A nanobody against a Flavobacteriaceae CAP domain-containing protein

The starting design is a nanobody (VHH) that lays its CDR3 loop along a strand of the target, a CAP domain-containing protein from Flavobacteriaceae, while its framework rests against a nearby helix. All structures and binding effects here come from computation, not experiment.

Target sequence: MRRSLHAILWAICLFVAVSCTKEATDDSVIPVALNAVEVEQELLQIVNEHRISLGSEPLQFNALAYDYANLHNDYMIAKGTISHDNFSSRASKIAAETDAKEIAENVAMDYPDAFEAFQGWLESPNHKGTMEADYTNTAISVKKSTDGTLFYTQIFFK

Starting nanobody: QVQLVESGGGLVQAGGSLRLSCAASRSIKGIIRHGWYRQAPGKQRELVADILGDYIINYADSVKGRFTIARDNAKNTAYLQMNSLKPEDTAVYYCNAYLDPDGGRMLWGQGTQVTVSS

This is the structural model for those sequences.
Amino acid sequence: MRRSLHAILWAICLFVAVSCTKEATDDSVIPVALNAVEVEQELLQIVNEHRISLGSEPLQFNALAYDYANLHNDYMIAKGTISHDNFSSRASKIAAETDAKEIAENVAMDYPDAFEAFQGWLESPNHKGTMEADYTNTAISVKKSTDGTLFYTQIFFK
Amino acid sequence: QVQLVESGGGLVQAGGSLRLSCAASRSIKGIIRHGWYRQAPGKQRELVADILGDYIINYADSVKGRFTIARDNAKNTAYLQMNSLKPEDTAVYYCNAYLDPDGGRMLWGQGTQVTVSS
Repeated sequence: MRRSLHAILWAICLFVAVSCTKEATDDSVIPVALNAVEVEQELLQIVNEHRISLGSEPLQFNALAYDYANLHNDYMIAKGTISHDNFSSRASKIAAETDAKEIAENVAMDYPDAFEAFQGWLESPNHKGTMEADYTNTAISVKKSTDGTLFYTQIFFK
Repeated sequence: QVQLVESGGGLVQAGGSLRLSCAASRSIKGIIRHGWYRQAPGKQRELVADILGDYIINYADSVKGRFTIARDNAKNTAYLQMNSLKPEDTAVYYCNAYLDPDGGRMLWGQGTQVTVSS
């Protein structure tokens, strides 16, 4: 048990050697403000039309969830891949402020537009189930990385 | 409408013990990950402990050696054994559970008050 811990420390040390010594608080611009707002709005419309077609209520936009969806997209863009990392932290903060009892998120990357992202989620049973569940509030953030890749985070709660 | 329900909170003197339970209001299959959180007045909600199956992922430093998280897999119920309680442990305790293996869907309980008197 204790011995496995020092193996982790070794891996960390190896990565540090990469630093351009000037890690320089690199000013490389993450496009922190480049939301694809039209894609966000289209995707919310598509998700809500799908819900209405099933007899469900449309989801209402929530600004707190939008803030966290944006922060998570920033994280995923910096990481270069999709992830649910830190979801428990986002969820606990939303729950504390809104008293939400159920919180979910769908993530995606590298779809060219809202329809393709929606289809990707629809083809995944877990993501489909989340879009169709009885949530009341949502927010969708879509951000473009510097190489033009779109990253998607949708947060749901009730 | 599935809810998580915490129980076992209450008033206890410093040095005492409490055991919290977290159960779903309906039977739900597939829950394998639980967490316990707490929120003191004026503070942010903080992780106390979490567990995946029988694997304990984390304890907050402030509770190590005093609190133990466990799950009953057959009942999909989580427990938090709290020993050597201190006034600083006073908070509302919340459980959560992940509803799917991808980790993107989570339930929260309504909370149970724990008050530790000095």

Residues are numbered sequentially along each chain, not by an antibody scheme. The binder's Gly104, Met106 and Trp108 form backbone hydrogen bonds with target Glu105, Ile103 and Lys101, respectively. Binder Arg105 makes a salt bridge with target Glu102, and the framework's Tyr37 and Arg45 lean on target Ser92, Ala95 and Ala96. Each design below mutates the template, meaning the best binder so far.

1. Is the CDR3 combination p.Tyr98Phe, p.Asp100Ala, p.Gly103Ser and p.Leu107Gln an upgrade? Prediction: no, a large downgrade. In the template, binder Leu107 packs against target Glu102, while the other three residues only graze the target. The mutant cannot be placed reliably, and no single mutation can be blamed.

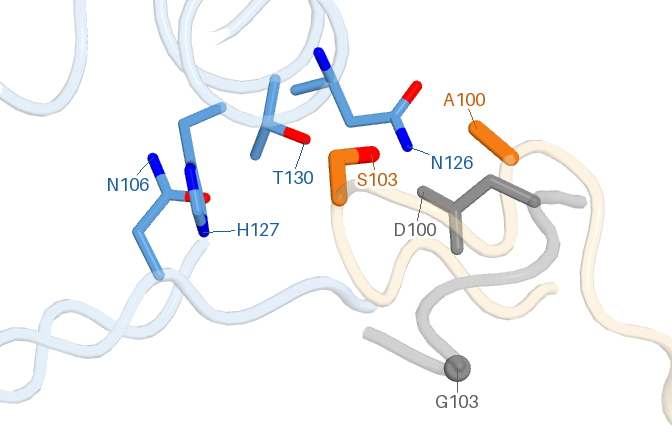
Mutations p.Gly103Ser and p.Asp100Ala near target Asn106, Asn126, His127 and Thr130, with old side chains gray, new ones orange and target residues blue. Here and below, any dashes link polar atoms that lie close in one sampled model; the description keeps to bonds found in a majority of the models.

2. Would you rate p.Leu99Arg, p.Asp102Glu, p.Gly103Tyr and p.Arg105Leu, all in CDR3, as positive, negative or null for affinity? Prediction: strongly negative, most likely. The changes put at risk binder Asp102's hydrogen bond to target Asn126 and binder Arg105's bonds to target Glu102 and Tyr135. No convincing complex emerges to show which matters.

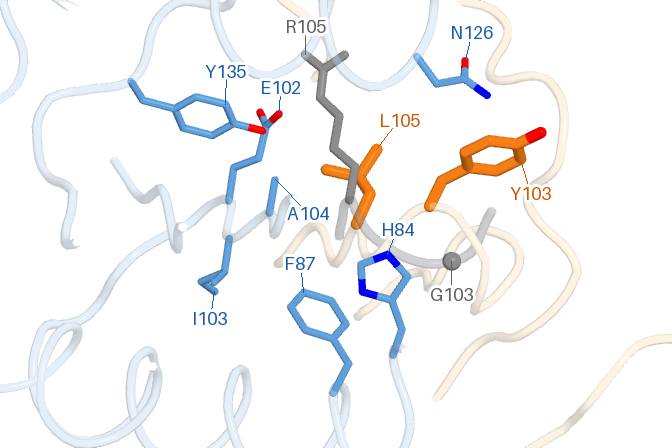
Mutations p.Arg105Leu and p.Gly103Tyr with target His84, Phe87, Glu102 and Tyr135.

3. Does p.Ile31Leu in CDR1 leave binding increased, decreased or unchanged? Prediction: decreased. Binder Ile31 has no lasting contact with the target, yet the leucine version's position is uncertain. The contacts do not explain this.

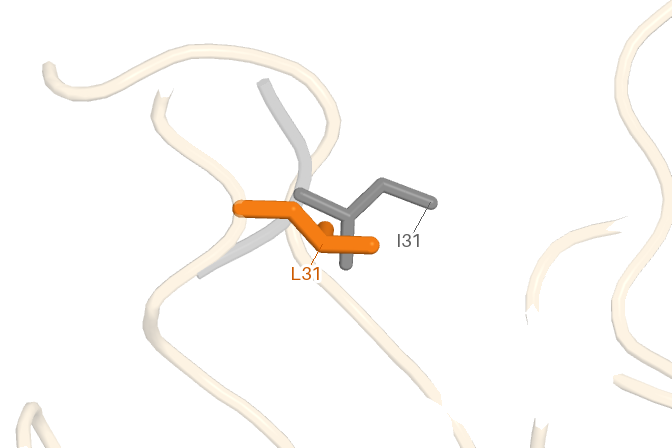
Mutation p.Ile31Leu, with no target residue close enough to draw.

4. What verdict would you give p.Tyr98Leu, p.Pro101Gly and p.Gly103Ser in CDR3? Prediction: favourable; binding goes up. Where glycine offered almost nothing, binder Ser103 hydrogen-bonds to target Asn106, Thr130 and the Glu105 backbone, and nestles against Asn126 and His127. A small hydroxyl side chain seems suited to this polar niche.

Binder Leu98 packs on target Phe87, which tyrosine only brushed, and binder Gly101 just reaches target Asn126. The backbones of binder Asp102 and Gly104 gain bonds to target His84, although binder Arg105 loses its bond to target Tyr135. Serine also appeared in design 1, so its value may depend on its companions. All three mutations enter the template.

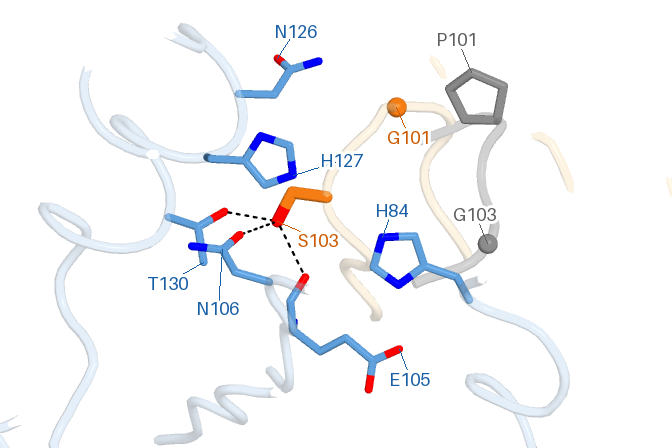
Mutations p.Gly103Ser and p.Pro101Gly with target His84, Glu105, Asn106, Asn126, His127 and Thr130.

5. How would binding shift if CDR3 took on p.Asn96Phe, p.Leu98Val, p.Asp102Glu and p.Gly104Glu? Prediction: it would likely weaken sharply. No dependable binding mode remains. Valine may be too short to reach target Phe87, and a glutamate at binder position 104 might be repelled by target Glu105, but neither idea is tested alone.

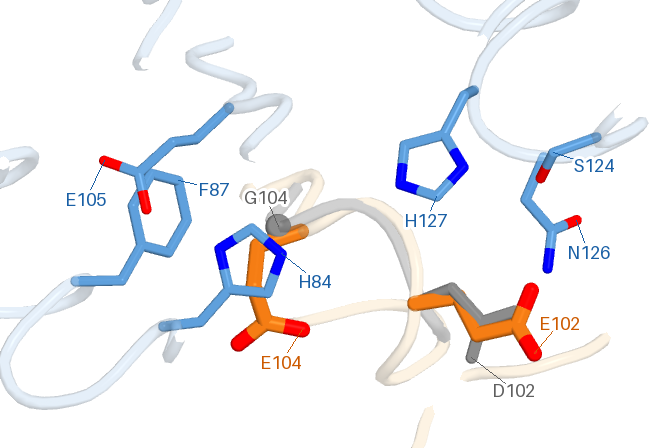
Mutations p.Gly104Glu and p.Asp102Glu with target His84, Phe87, Glu105 and His127.

6. Is p.Asp102Tyr in CDR3 expected to enhance or reduce affinity? Prediction: expected to reduce it greatly. Binder Asp102 bonds through its backbone to target His84 and His127, and with tyrosine the binder has no clear placement. Any residue but proline offers the same backbone groups, so aspartate's side chain may help hold the loop in shape.

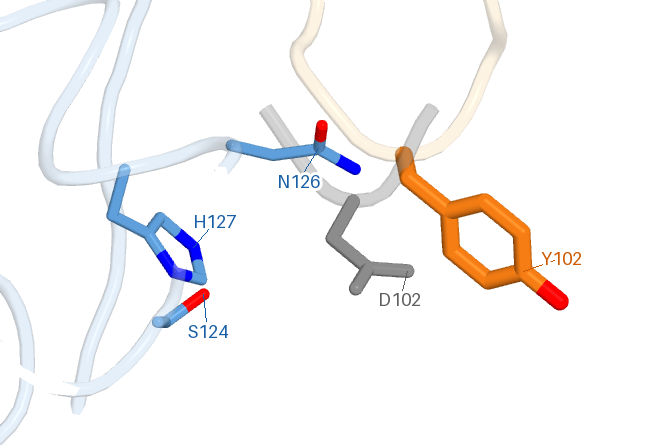
Mutation p.Asp102Tyr with target Ser124, Asn126 and His127.

7. Is the CDR3 set p.Asp102Ser, p.Ser103Arg and p.Leu107Val an upgrade? Prediction: no, a severe downgrade. The complex cannot be modelled with confidence. Arginine is plausibly too large for the serine's niche beside target Asn106 and Thr130, though the other two mutations may contribute.

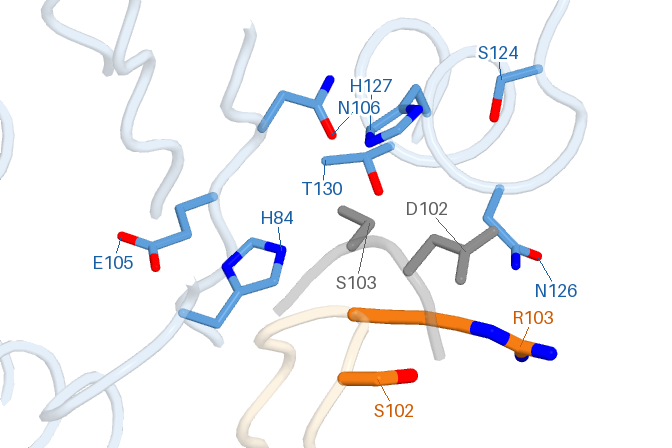
Mutations p.Ser103Arg and p.Asp102Ser with target His84, Asn106, Asn126, His127 and Thr130.

8. How do p.Ser103Ala and p.Leu107Asp in CDR3 rate for affinity? Prediction: very negative, most likely. Alanine lacks the hydroxyl that bonds to target Asn106 and Thr130, and aspartate puts a negative charge where leucine rested on target Glu102. Either could explain why no settled pose is found.

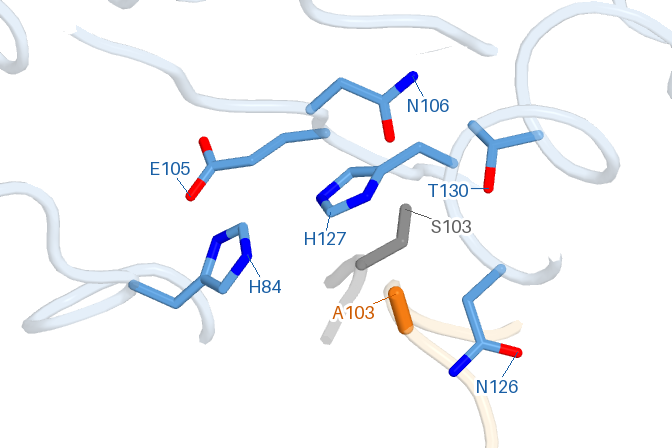
Mutation p.Ser103Ala with target Glu105, Asn106, Asn126, His127 and Thr130.

9. How would you classify the effect of p.Arg105Gly in CDR3 on binding? Prediction: greatly decreased. Binder Arg105 lies across target Glu102 and Ala104 and pairs with the glutamate's charge. Glycine leaves the pose unresolved, perhaps because it strips away side-chain contact and loosens a stretch that must lie along the target's strand.

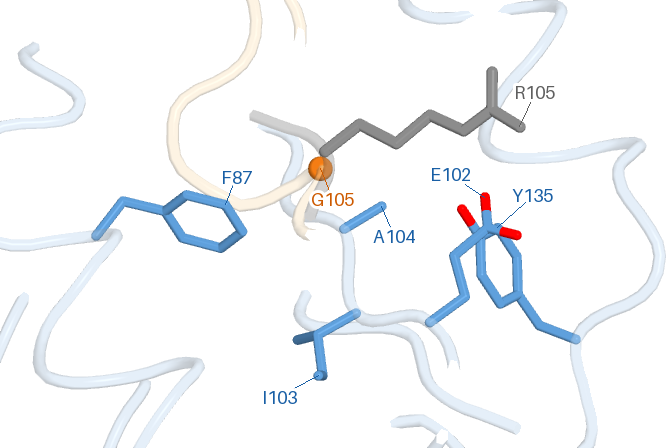
Mutation p.Arg105Gly with target Phe87, Glu102, Ile103, Ala104 and Tyr135.

10. What is your verdict on p.Asp102Asn in CDR3? Prediction: unfavourable; binding goes down. Asparagine keeps the backbone bond to target His84 but loses the one to His127, and binder Arg105 stops packing on target Glu102. Since the two side chains are nearly the same size, aspartate's charge or hydrogen-bonding pattern probably matters.

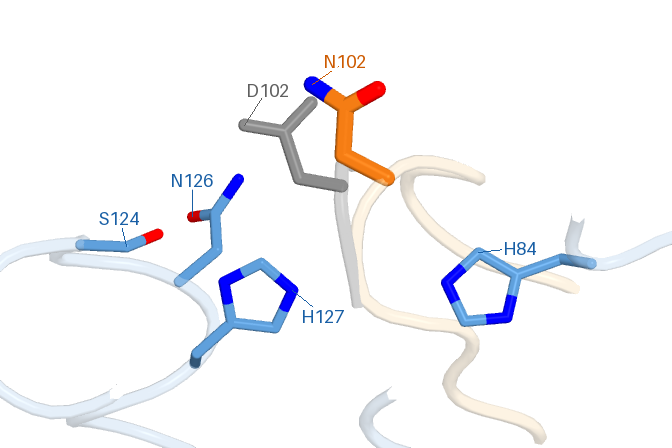
Mutation p.Asp102Asn with target His84, Ser124, Asn126 and His127.

11. How would binding shift with p.Asp102Met, p.Ser103Gly and p.Leu107Ile in CDR3? Prediction: it would likely weaken. Binder Ile107 still rests on target Glu102, and binder Met102 packs on target His84. However, the hydrogen bonds from binder positions 102 and 103 disappear, as does binder Gly104's bond to target His84. Methionine's packing apparently cannot replace this polar network.

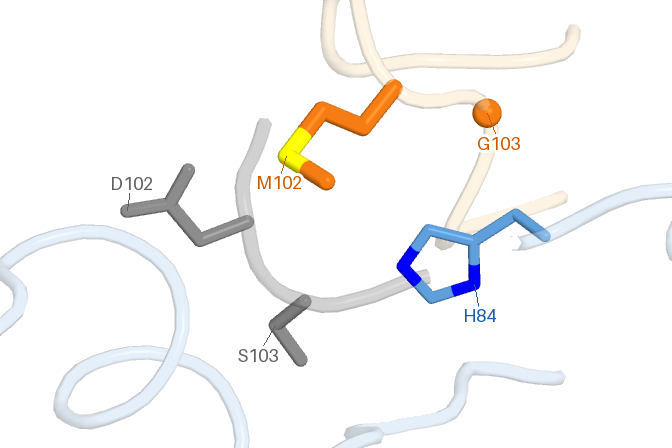
Mutations p.Ser103Gly and p.Asp102Met with target His84.

12. Should p.Asp102Ser, p.Arg105Tyr and p.Leu107Glu in CDR3 enhance or reduce affinity? Prediction: expected to reduce it heavily. The binder finds no well-defined seat. Besides replacing its Asp102, the design removes a positive charge and adds a negative one beside target Glu102, so repulsion is one possible cause.

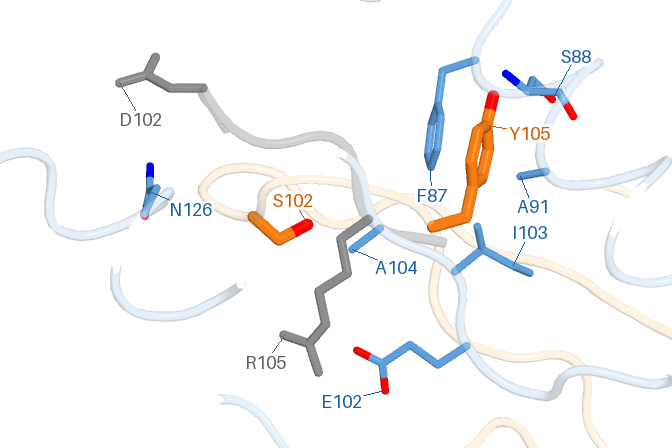
Mutations p.Arg105Tyr and p.Asp102Ser with target Phe87, Glu102, Ala104 and Asn126.

13. Is p.Lys29Pro in CDR1 together with p.Arg105Ile in CDR3 an upgrade? Prediction: yes, an upgrade. Binder position 29 stays clear of the target. Binder Ile105 gives up the salt bridge and lightly touches target Phe87, Glu102, Ile103, Ala104, Thr130 and Tyr135, so a positive charge is evidently dispensable here. Branched isoleucine may support a strand shape that glycine does not, and proline may stiffen CDR1, but their effects cannot be separated. Both are kept.

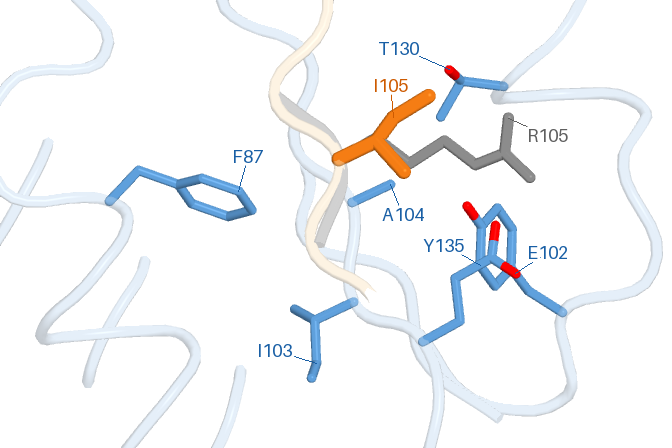
Mutation p.Arg105Ile with target Phe87, Glu102, Ile103, Ala104, Thr130 and Tyr135.

14. Would you rate p.Arg33Glu in CDR1 as positive, negative or null for affinity? Prediction: positive, most likely. Both side chains merely skim target Ser88, so no new contact accounts for the benefit of reversing the charge. The glutamate joins the template.

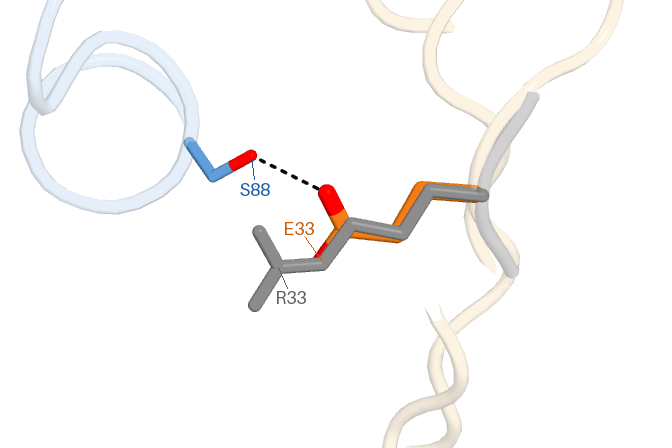
Mutation p.Arg33Glu with target Ser88.

15. Is binding increased, decreased or unchanged by p.Gly30Asn in CDR1? Prediction: increased. Neither residue makes steady contact with the target, and binder Ser103 even loses its bond to the backbone of target Glu105. The gain is unexplained by the contacts, and the asparagine is carried forward.

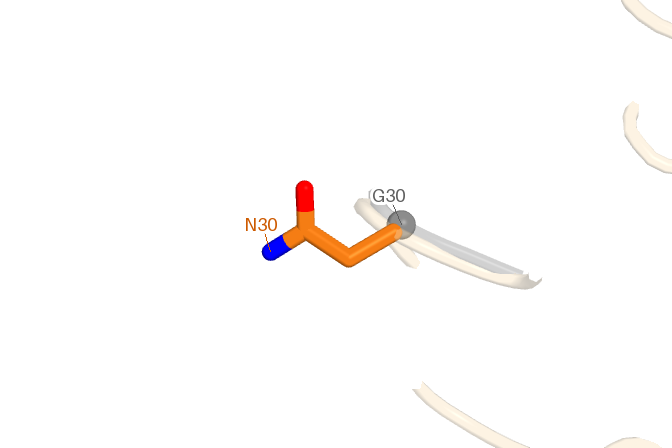
Mutation p.Gly30Asn, with no target residue close enough to draw.

16. What verdict would you give p.His34Asn in CDR1, p.Ile57Thr in CDR2, and p.Asp100Ala and p.Gly104Tyr in CDR3? Prediction: favourable; binding goes up. Of these, only binder Tyr104 engages the target. It keeps glycine's backbone pairing with target Glu105 and trades the bond to His84 for packing on His84 and Phe87, rings that suit an aromatic partner. Binder Ser103 also gains a bond to the backbone of target Asn126, and binder Ile105 settles against target Glu102. Tyrosine is a plausible contributor, though it is not tested alone. All four mutations are kept.

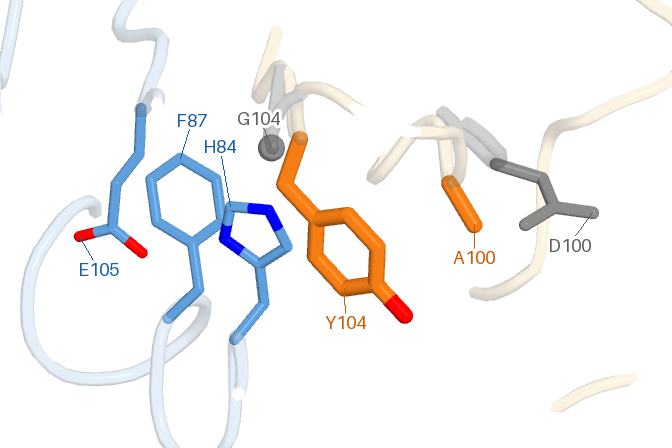
Mutations p.Gly104Tyr and p.Asp100Ala with target His84, Phe87 and Glu105.

Design 16 is the best overall, combining the mutations of designs 4, 13, 14, 15 and 16. It has a confidently modelled interface and is predicted to bind far better than the starting nanobody.

Final nanobody: QVQLVESGGGLVQAGGSLRLSCAASRSIPNIIENGWYRQAPGKQRELVADILGDYITNYADSVKGRFTIARDNAKNTAYLQMNSLKPEDTAVYYCNALLAGDSYIMLWGQGTQVTVSS

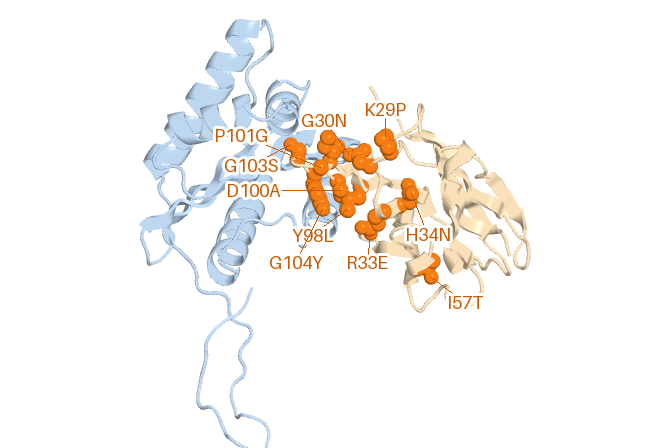
The whole final complex, with the target pale blue, the binder pale orange and side chains that differ from the start as orange spheres.

Against this target, the predictions favor a binder whose backbone pairs with the exposed strand at Lys101, Ile103 and Glu105. Binder Met106 covers target Phe87, Ser88 and Ala91, while framework Tyr37, Arg45 and Trp108 hold the helix around target Ser92, with Arg45 also forming a salt bridge to target Asp99. These four binder residues are never varied, so their alternatives are unknown.

In CDR3, the predictions favor aspartate at 102 beside the target's histidines and a small hydroxyl at 103 for target Asn106 and Thr130. The best design also has leucine at 98 and an aromatic ring at 104 against target Phe87, with aliphatic side chains at 105 and 107 over target Glu102. CDR1 matters without much direct contact, with Asn30, Ile31 and Glu33 preferred.

The clearest changes to avoid are replacing binder Asp102, even with asparagine, and putting glycine at 105. Bulky residues at 103 and acidic ones at 104 or 107 also look unfavourable, though that evidence comes only from combined mutations.